The target here is a DUF1883 domain-containing protein from Lactobacillaceae, possibly one domain of a longer chain, and the binder is a nanobody. Every pose and every effect below comes from a structure prediction model and the score it gives the interface; no experiment stands behind any of it.

Target sequence: MMDIPTMQSGSGDVGVEVKLQHISDVFLVDEDNFRKKQAGMEFSYFGGNYNQSPVRIIANSPVPTTWYLFVTNGEPYQYRWL
Starting design: QVQLVESGGGLVQAGGSLRLSCAASGYTDSIDWMGWFRQAPGKEREGVAAMNMENGETLYADSVKGRFTISRDKGKNTVYLQMDSLKPEDTATYYCAALTEDSVTLEYDQWGQGTQVTVSS

Folding the sequences together gives this model.
């Protein structure tokens, strides 16, 4: 599997800032929904479709989890966890 | 680089069973997940069942849990979908697909040609 940006967190909020060149889907999934995405199943996420930059996404989990960032337009981007 | 060939589709009465097969060939070491998807006319394609090819973990769509089972055999290059208690709403073209290690967005990138399953009432 190619390297996907990740953040290990405790319970509560996590944030990411993404700088885009062009319109893209940008979203975070937790570990459970990452497995659902790998399996081609419906999954829950935080984020959406964005045509402005920078993009900031806040996600929330009631338990510790790993967060995975997806930016889907195939172009280079910069990101930082908040 | 990977070829997927489905077989086993057909016409069956509601309550019946079918078993689909998907044979993978080519660069099969690159496959991380294999899955079954389906698409009915006028509807979006949906994931049905999938297997992690490294460790055998499976996941199912809620609509098929308890009725469908994904499995594999013979050197792990063939996967099966056992479909029991079939309903008319299971009527669709079923596709075998693979998620390879080259997919950076976790989108399935190898697809079979599809096999038709029709469930009559």
């Amino acid at each position: 599997m190619m390297d996907i940006p990740t953040m290990q967190s405790g319970s509560g909020d996590v944030g990411v800032e993404v700088k885009l060149q062009h319109i893209s889907d940008v979203f975070l999934v937790d570990e459970d929904n990452f497995r659902k995405k790998q399996a081609g199943m419906e999954f829950s996420y935080f984020g959406g479709n964005y045509n402005q930059s920078p993009v900031r996404i806040i996600a929330n989990s009631p338990v510790p989890t790993t967060w995975y960032l997806f930016v889907t337009n195939g172009e280079p981007y910069q990101y930082r966890w908040l | 680089q990977v070829q997927l060939v489905e077989s086993g589709g057909g016409l069956v009465q509601a309550g019946g069973s079918l078993r689909l097969s998907c044979a993978a060939s080519g660069y099969t070491d690159s496959i991380d997940w294999m899955g079954w998807f389906r698409q009915a006319p006028g509807k979006e394609r949906e994931g049905v069942a999938a297997m992690n090819m490294e460790n055998g973990e499976t996941l199912y769509a809620d609509s098929v849990k308890g009725r469908f089972t994904i499995s594999r055999d013979k050197g792990k290059n063939t996967v099966y979908l056992q479909m029991d208690s079939l309903k008319p709403e299971d009527t669709a073209t079923y596709y075998c697909a693979a998620l390879t290690e080259d997919s950076v967005t976790l989108e399935y990138d190898q697809w079979g040609q599809g096999t038709q399953v029709t469930v009559s009432s």

Numbers run sequentially along each chain, so the binder's do not follow an antibody numbering scheme. The site on the target centers on the end of a helix, F34 to A39, which carries the basic residues R35, K36 and K37. Beside it lie the strand residues F70 and V71 and loop residues including M1, M2, I4, G40, M41 and T72. The surface is therefore part greasy, part positively charged. In the starting design, CDR3 supplies much of the contact: L106 sits against the target's I4, F34, K37 and F70, while Y108 hydrogen-bonds to the backbone of Q38 and rests on A39 and G40. W33 in CDR1 and L59 in CDR2 cover the helix end.

The first design carries the edits E101→Q and T105→S, both in CDR3. Under this pair, affinity for the target is predicted to go up. E101 makes only fleeting contact with the target's M1 and M2, and Q101 makes no lasting contact at all. At 105, the backbone hydrogen bond to K37 stays, but serine gives up threonine's packing against T72. The listed contacts shrink rather than grow, so they don't explain the gain. Both edits carry forward, with the credit unassigned.

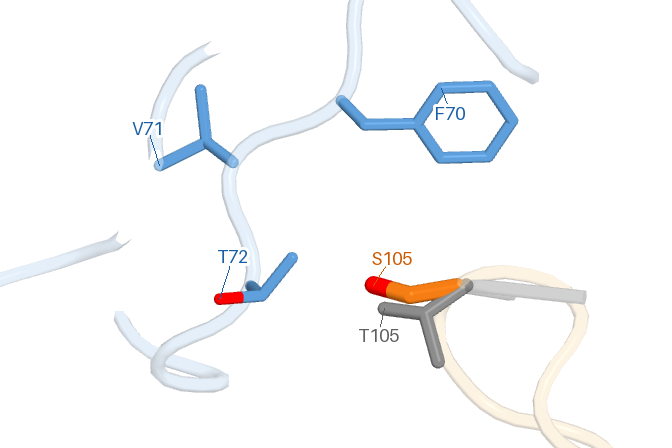
Close-up of T105→S beside the target's F70, V71 and T72, with the old side chain in gray, the new one in orange and the target's residues in blue. The close-ups each come from a single predicted structure, whose polar contacts are dashed; only those that persist from model to model count as bonds in the text.

Next come L59→R in CDR2 and S105→G in CDR3. According to the structural model, the pair decreases binding to the target. L59 lies across the target's R35, K36 and A39; R59 keeps only A39. Nearby, the binder's E57 loses its salt bridge with R35. G105 still makes the backbone hydrogen bond to K37, and L106 gains contact with Q38. A likely reason is that a charged side chain makes a poor substitute for leucine's greasy cover. Neither edit is kept.

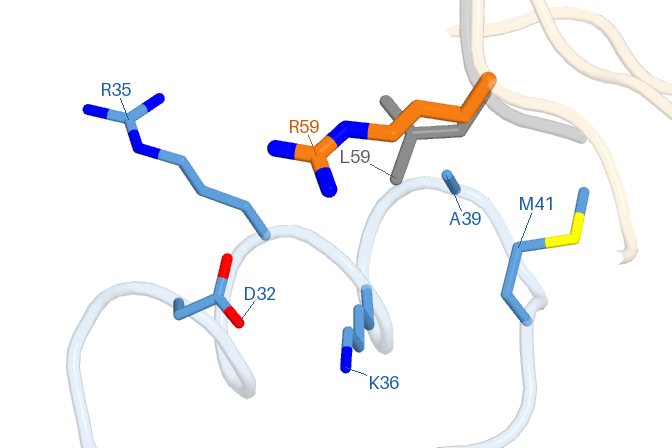
Close-up of L59→R, with the target's D32, R35, K36, A39 and M41.

W33→Q in CDR1 is now paired with A50→Y in CDR2. Variant W33Q, A50Y: predicted target affinity versus the best design so far, far lower. W33 packs its broad ring system on the target's Q38 and A39, and the small A50 touches A39 too. The model gives no trustworthy pose for the edited binder, so its new contacts can't be read. Glutamine offers much less greasy surface than tryptophan, which may contribute, but the edits can't be separated. The best design so far stays as it is.

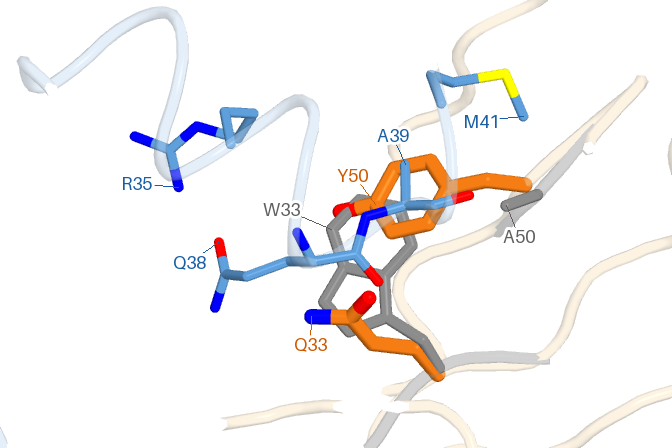
Close-up of W33→Q and A50→Y, the variant laid onto the earlier design's pose, with the target's R35, Q38, A39 and M41.

Two CDR3 edits follow: Q101→E, which restores the starting residue, and L106→A. Affinity annotation (Q101E, L106A), as computed: a large decline from the best design so far. Q101 has no steady partner on the target, whereas L106 is buried against I4, F34, K37 and F70. The variant's placement is too uncertain to show what replaces those contacts. Alanine is probably too small to fill leucine's space. Both edits are dropped.

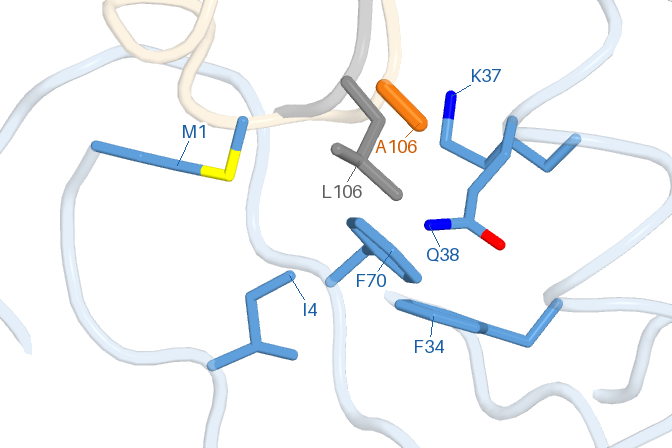
Close-up of L106→A, the variant laid onto the earlier design's pose, with the target's M1, I4, F34, K37, Q38 and F70.

L59→D in CDR2 goes in together with Y108→L in CDR3. The L59D, Y108L variant shows strongly reduced predicted binding to the target. Before the edits, L59 covers R35, K36 and A39, and Y108 packs on Q38, A39 and G40 while its side chain hydrogen-bonds to the backbone of Q38. Afterward the model finds no dependable arrangement. Leucine has no polar group with which to replace tyrosine's hydrogen bond, a plausible part of the loss. The best design so far keeps L59 and Y108.

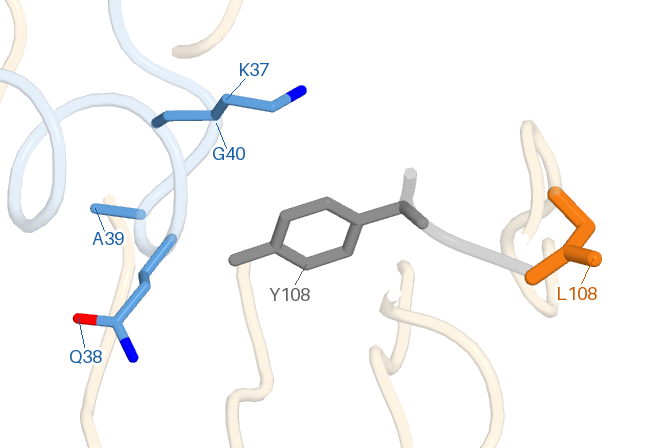
Close-up of Y108→L, the variant laid onto the earlier design's pose, with the target's K37, Q38, A39 and G40.

The next design swaps leucine for phenylalanine twice: L59→F in CDR2 and L106→F in CDR3. For this variant, the predicted strength of binding shrinks sharply. The replaced leucines cover different patches of the target, L59 over R35, K36 and A39, L106 over I4, F34, K37 and F70. Phenylalanine is greasy as well, so greasiness alone doesn't seem to be enough; its larger, flat ring may fit one or both places badly. With no reliable pose, that remains a guess. Neither edit is carried on.

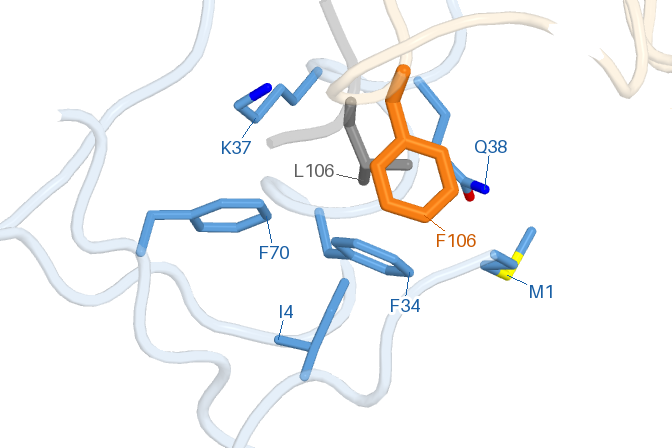
Close-up of L106→F, with the target's M1, I4, F34, K37, Q38 and F70.

W33→Q returns, this time with E107→R in CDR3. Under W33Q and E107R, predicted affinity for the target goes down by a wide margin. Here the pose can be read. Q33 hydrogen-bonds to the target's Q38 but no longer packs on A39. E107 had a salt bridge with K37; R107 has no steady contact, and a positive side chain would be expected to repel that lysine. The surroundings move as well: F37 shifts from G40 to A39, L59 from A39 to M41, A50 lets go of A39, and the backbone of G47 bonds to that of G40. The edits are not kept.

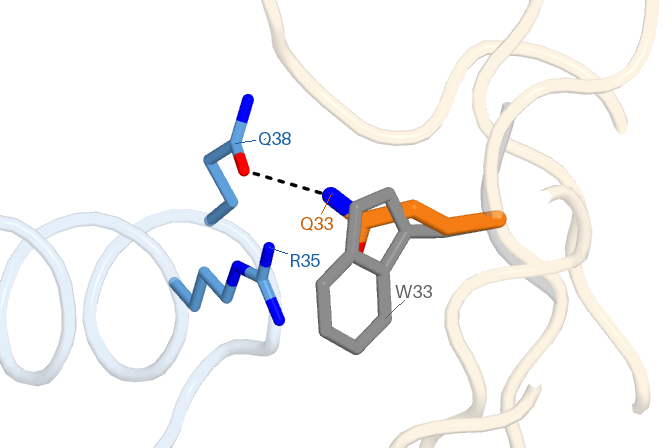
Close-up of W33→Q, the old binder laid onto the new pose, with the target's R35 and Q38.

Q101→W and S103→F place two large aromatic side chains in CDR3. According to the structural model, they greatly decrease binding to the target. Neither Q101 nor S103 has a steady contact beforehand, so no listed contact is directly given up. The variant has no pose firm enough to interpret. Added bulk may disturb the loop, but the contacts don't settle it. The best design so far stands.

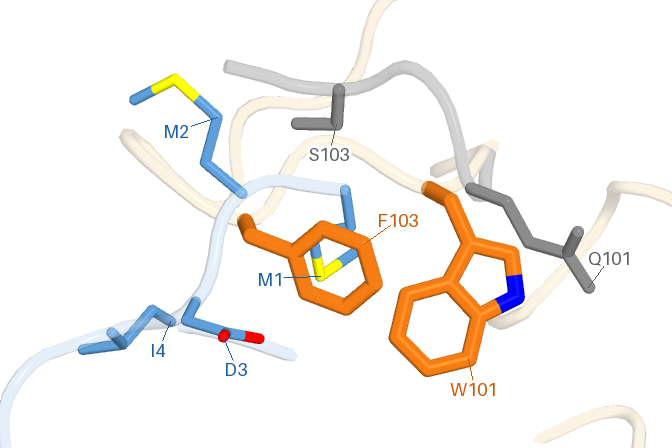
Close-up of Q101→W and S103→F, the variant laid onto the earlier design's pose, with the target's M1, M2, D3 and I4.

Now E57→Q in CDR2 joins S105→R in CDR3. Variant E57Q, S105R: modelled target affinity versus the best design so far, much lower. E57 forms a salt bridge with the target's R35, and S105 reaches K37 through a backbone hydrogen bond. Glutamine is neutral and can't keep the salt bridge, while arginine brings a long, positive side chain close to a lysine. Either could plausibly hurt, and the uncertain pose can't say which does. Both are set aside.

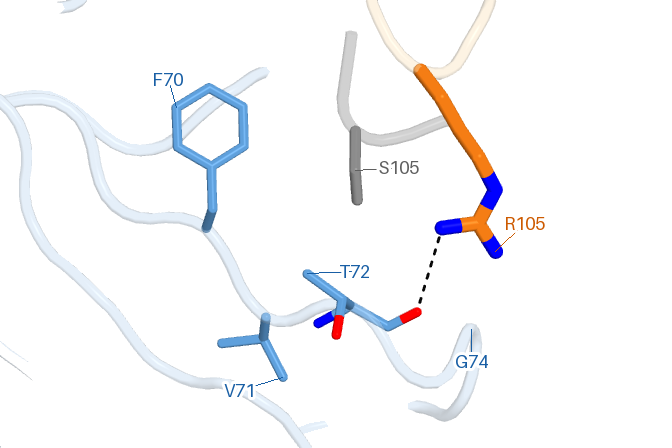
Close-up of S105→R, with the target's F70, V71, T72 and G74.

E57→D in CDR2 and L106→I in CDR3 are conservative on paper, one acid for another and one greasy residue for its isomer. Affinity annotation (E57D, L106I), as predicted: a large decline from the best design so far. E57 pairs with R35, and L106 packs on I4, F34, K37 and F70; what D57 and I106 do is unclear, as no pose is credible. Isoleucine matches leucine in size and greasiness but not in shape, which may matter in this spot. The edits go no further.

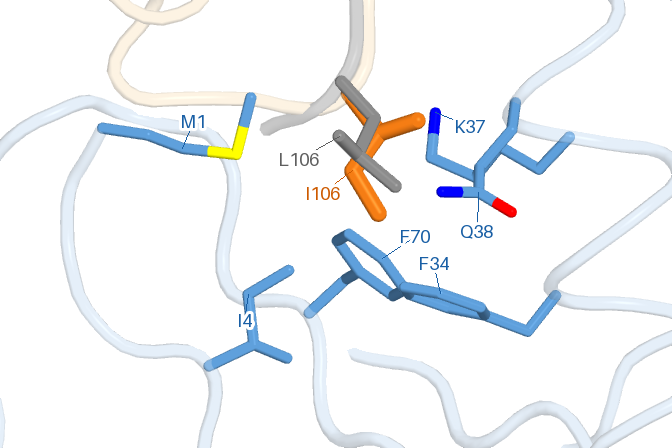
Close-up of L106→I, the variant laid onto the earlier design's pose, with the target's M1, I4, F34, K37, Q38 and F70.

Two more CDR3 edits: T100→D and Y108→W. The T100D, Y108W variant shows far weaker predicted binding to the target. T100 has no lasting contact to lose. Y108 packs on Q38, A39 and G40 and hydrogen-bonds to the backbone of Q38. Tryptophan is aromatic too, but larger, and may not sit in tyrosine's place. The model can't place the variant with confidence, and the new charge at 100 could also be involved. Y108 and T100 remain.

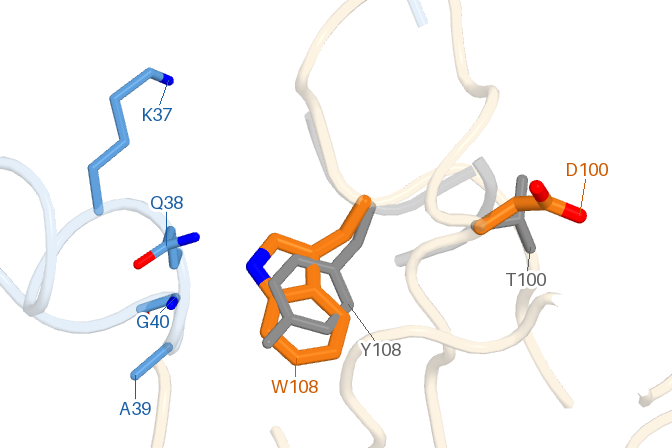
Close-up of T100→D and Y108→W, the variant laid onto the earlier design's pose, with the target's K37, Q38, A39 and G40.

L106→I comes back with a different partner, T100→I, also in CDR3. For the T100I, L106I variant, the predicted strength of binding again shrinks greatly. As before, L106 covers I4, F34, K37 and F70, while T100 lacks a steady partner. No reliable pose emerges. The repeat result fits the idea that isoleucine's branching suits position 106 poorly, though each test carries a second edit. The best design so far is unchanged.

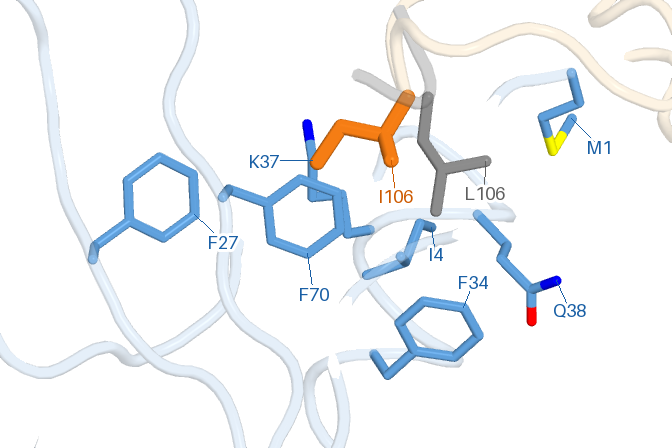
Close-up of L106→I, the variant laid onto the earlier design's pose, with the target's M1, I4, F27, F34, K37, Q38 and F70.

L106→P and Y108→F now alter CDR3 together. Under this pair, predicted affinity for the target goes down heavily. P106 keeps I4, loses F34, K37 and F70, and makes a backbone hydrogen bond to Q38. F108 still packs on Q38 and A39 but, lacking tyrosine's hydroxyl, can't make its side-chain hydrogen bond. Elsewhere W33 loses Q38 and A39, F37 moves from G40 to A39, L59 picks up M41, and G47 forms a backbone bond with G40. The whole interface rearranges, so no single edit takes the blame. Neither is retained.

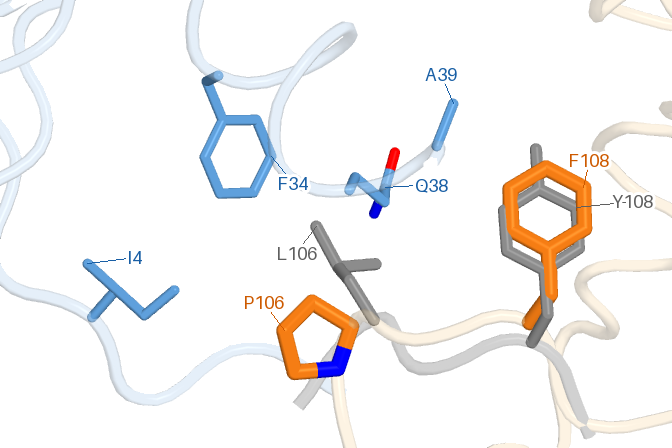
Close-up of L106→P and Y108→F, the old binder laid onto the new pose, with the target's I4, F34, Q38 and A39.

E57→L in CDR2 is combined with L99→V in CDR3. According to the structural model, the pair decreases binding to the target by a large amount. E57 holds R35 in a salt bridge, and L99 packs on Q38. Leucine at 57 has no charge to offer that arginine, and valine at 99 is shorter than leucine. Which matters more is unknown, because the variant's pose isn't dependable. Both original residues stay.

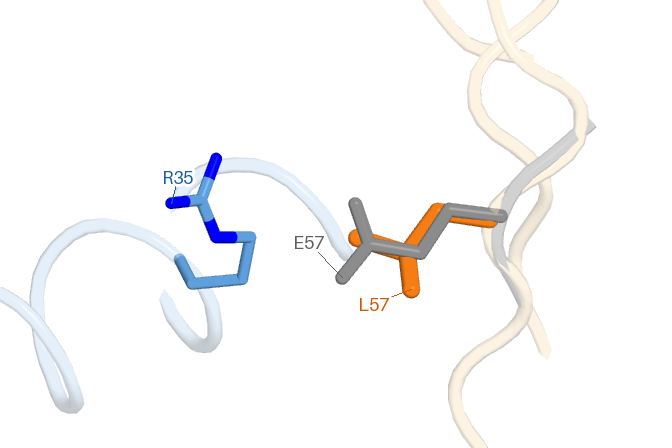
Close-up of E57→L, the variant laid onto the earlier design's pose, with the target's R35.

The next edits are A50→G in CDR2 and S105→N in CDR3. Variant A50G, S105N: predicted target affinity versus the best design so far, higher. A50 rests on A39; G50 only grazes A39 and M41. N105 keeps the backbone hydrogen bond to K37, and its side chain adds a hydrogen bond to the backbone of T72 as well as packing on T72. L106 also gains Q38. The added polar contact at 105 probably helps, though the glycine's share isn't isolated. Both edits carry forward.

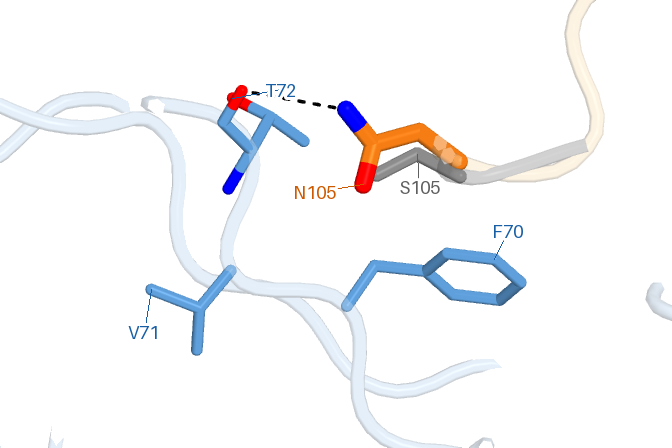
Close-up of S105→N, with the target's F70, V71 and T72.

L99→Y and N105→S are both in CDR3, the second restoring the previous serine. Affinity annotation (L99Y, N105S), as computed: a large decline from the best design so far. Y99 still packs on Q38, but S105 has no steady contact, so the bonds to K37 and T72 and the packing on T72 go. L106 gains a backbone hydrogen bond to K37 yet loses its packing on F34 and K37, and W33 lets go of R35. Tyrosine's extra bulk may push the loop out of place, but the serine changes at the same time. N105 and L99 are kept.

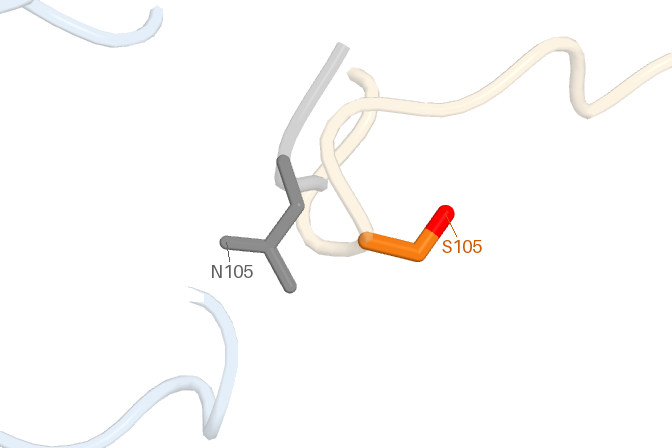
Close-up of N105→S, the old binder laid onto the new pose, with no target residue close enough to be drawn.

E57→V in CDR2 is tried alongside E107→D in CDR3. The E57V, E107D variant shows essentially unchanged predicted binding to the target. E57 both packs on R35 and forms a salt bridge with it; V57 hardly meets that arginine. D107 preserves the salt bridge with K37, as expected of another acid. W33 loses R35 and L106 loses Q38, so the level result isn't fully explained by the contacts. With no gain, the best design so far keeps both glutamates.

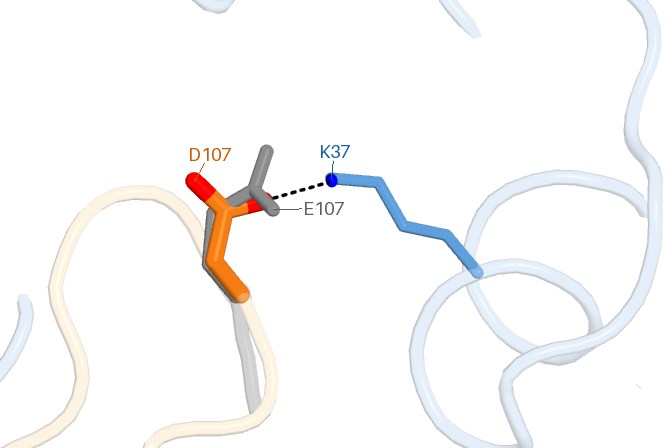
Close-up of E107→D, with the target's K37.

L106→W and E107→A change neighboring CDR3 residues. For the L106W, E107A variant, the predicted strength of binding shrinks. In the best design so far, L106 packs on M2, F34, K37, Q38 and F70. W106 retains F34, Q38 and F70, adds M1 and a backbone hydrogen bond to K37, but loses M2 and its packing on K37. A107 has no steady contact, and without a charge it can't hold the salt bridge to K37. That loss is a likely contributor, not a proven one. Neither edit is adopted.

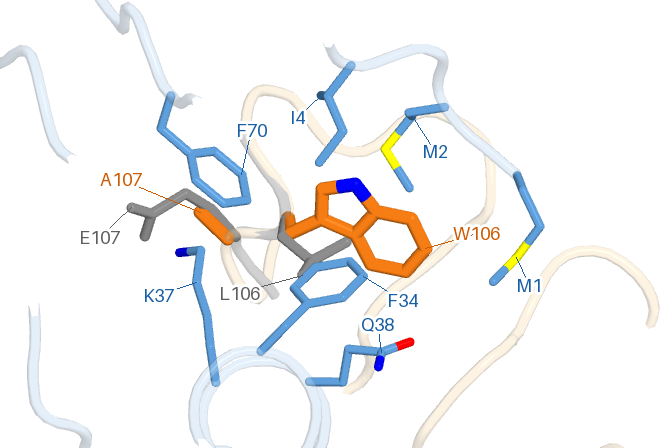
Close-up of L106→W and E107→A, with the target's M1, M2, I4, F34, K37, Q38 and F70.

The overall best is therefore the design with A50→G, E101→Q and T105→N relative to the start, and its predicted binding is far better than the starting design's.

Final design: QVQLVESGGGLVQAGGSLRLSCAASGYTDSIDWMGWFRQAPGKEREGVAGMNMENGETLYADSVKGRFTISRDKGKNTVYLQMDSLKPEDTATYYCAALTQDSVNLEYDQWGQGTQVTVSS

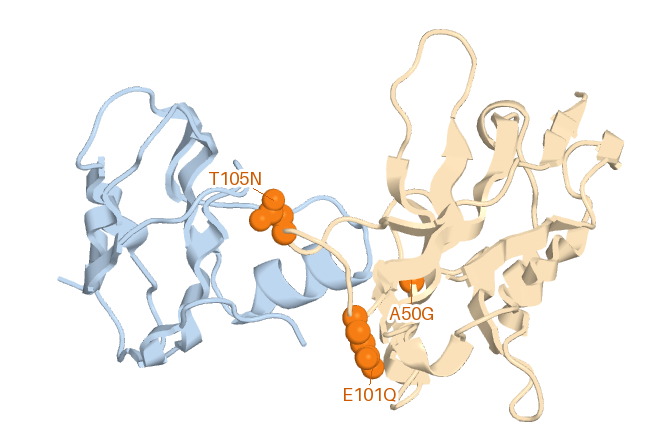
The whole final complex, with the target in pale blue, the binder in pale orange and the side chains that differ from the start as orange spheres.

What the predictions favor for this target is a CDR3 that fills the greasy patch and answers the basic helix, with CDR1 and CDR2 closing over the helix end. Position 106 carries much of this and favors leucine: alanine, phenylalanine, isoleucine, proline and tryptophan all come with losses, though always beside another edit. Position 108 favors tyrosine, which combines aromatic packing with a side-chain hydrogen bond to the backbone of Q38; leucine, tryptophan and phenylalanine all appear in much weaker designs. Position 107 favors an acid facing K37, since aspartate is tolerated while arginine and alanine accompany declines.

At 105, a modest polar side chain looks best. Asparagine, which reaches T72, is in the final design, and glycine and arginine fare worse in their pairs. W33 and L59 seem to need their greasy bulk over the helix end, and L99 is best left alone, again with the caution that every test is paired. Position 50 favors something small: glycine is in the best design, while tyrosine appears in a much weaker one.

E57 is less clear. Its salt bridge with R35 looks useful, and glutamine, aspartate and leucine all come with large losses, yet valine costs nothing noticeable when paired with E107→D. At 100, 101 and 103, where steady contacts are missing, the predictions give no reason to add bulk or charge. Above all, they advise against positive charge facing the target's R35, K36 and K37, and against trading a well-fitted side chain for one that is merely similar.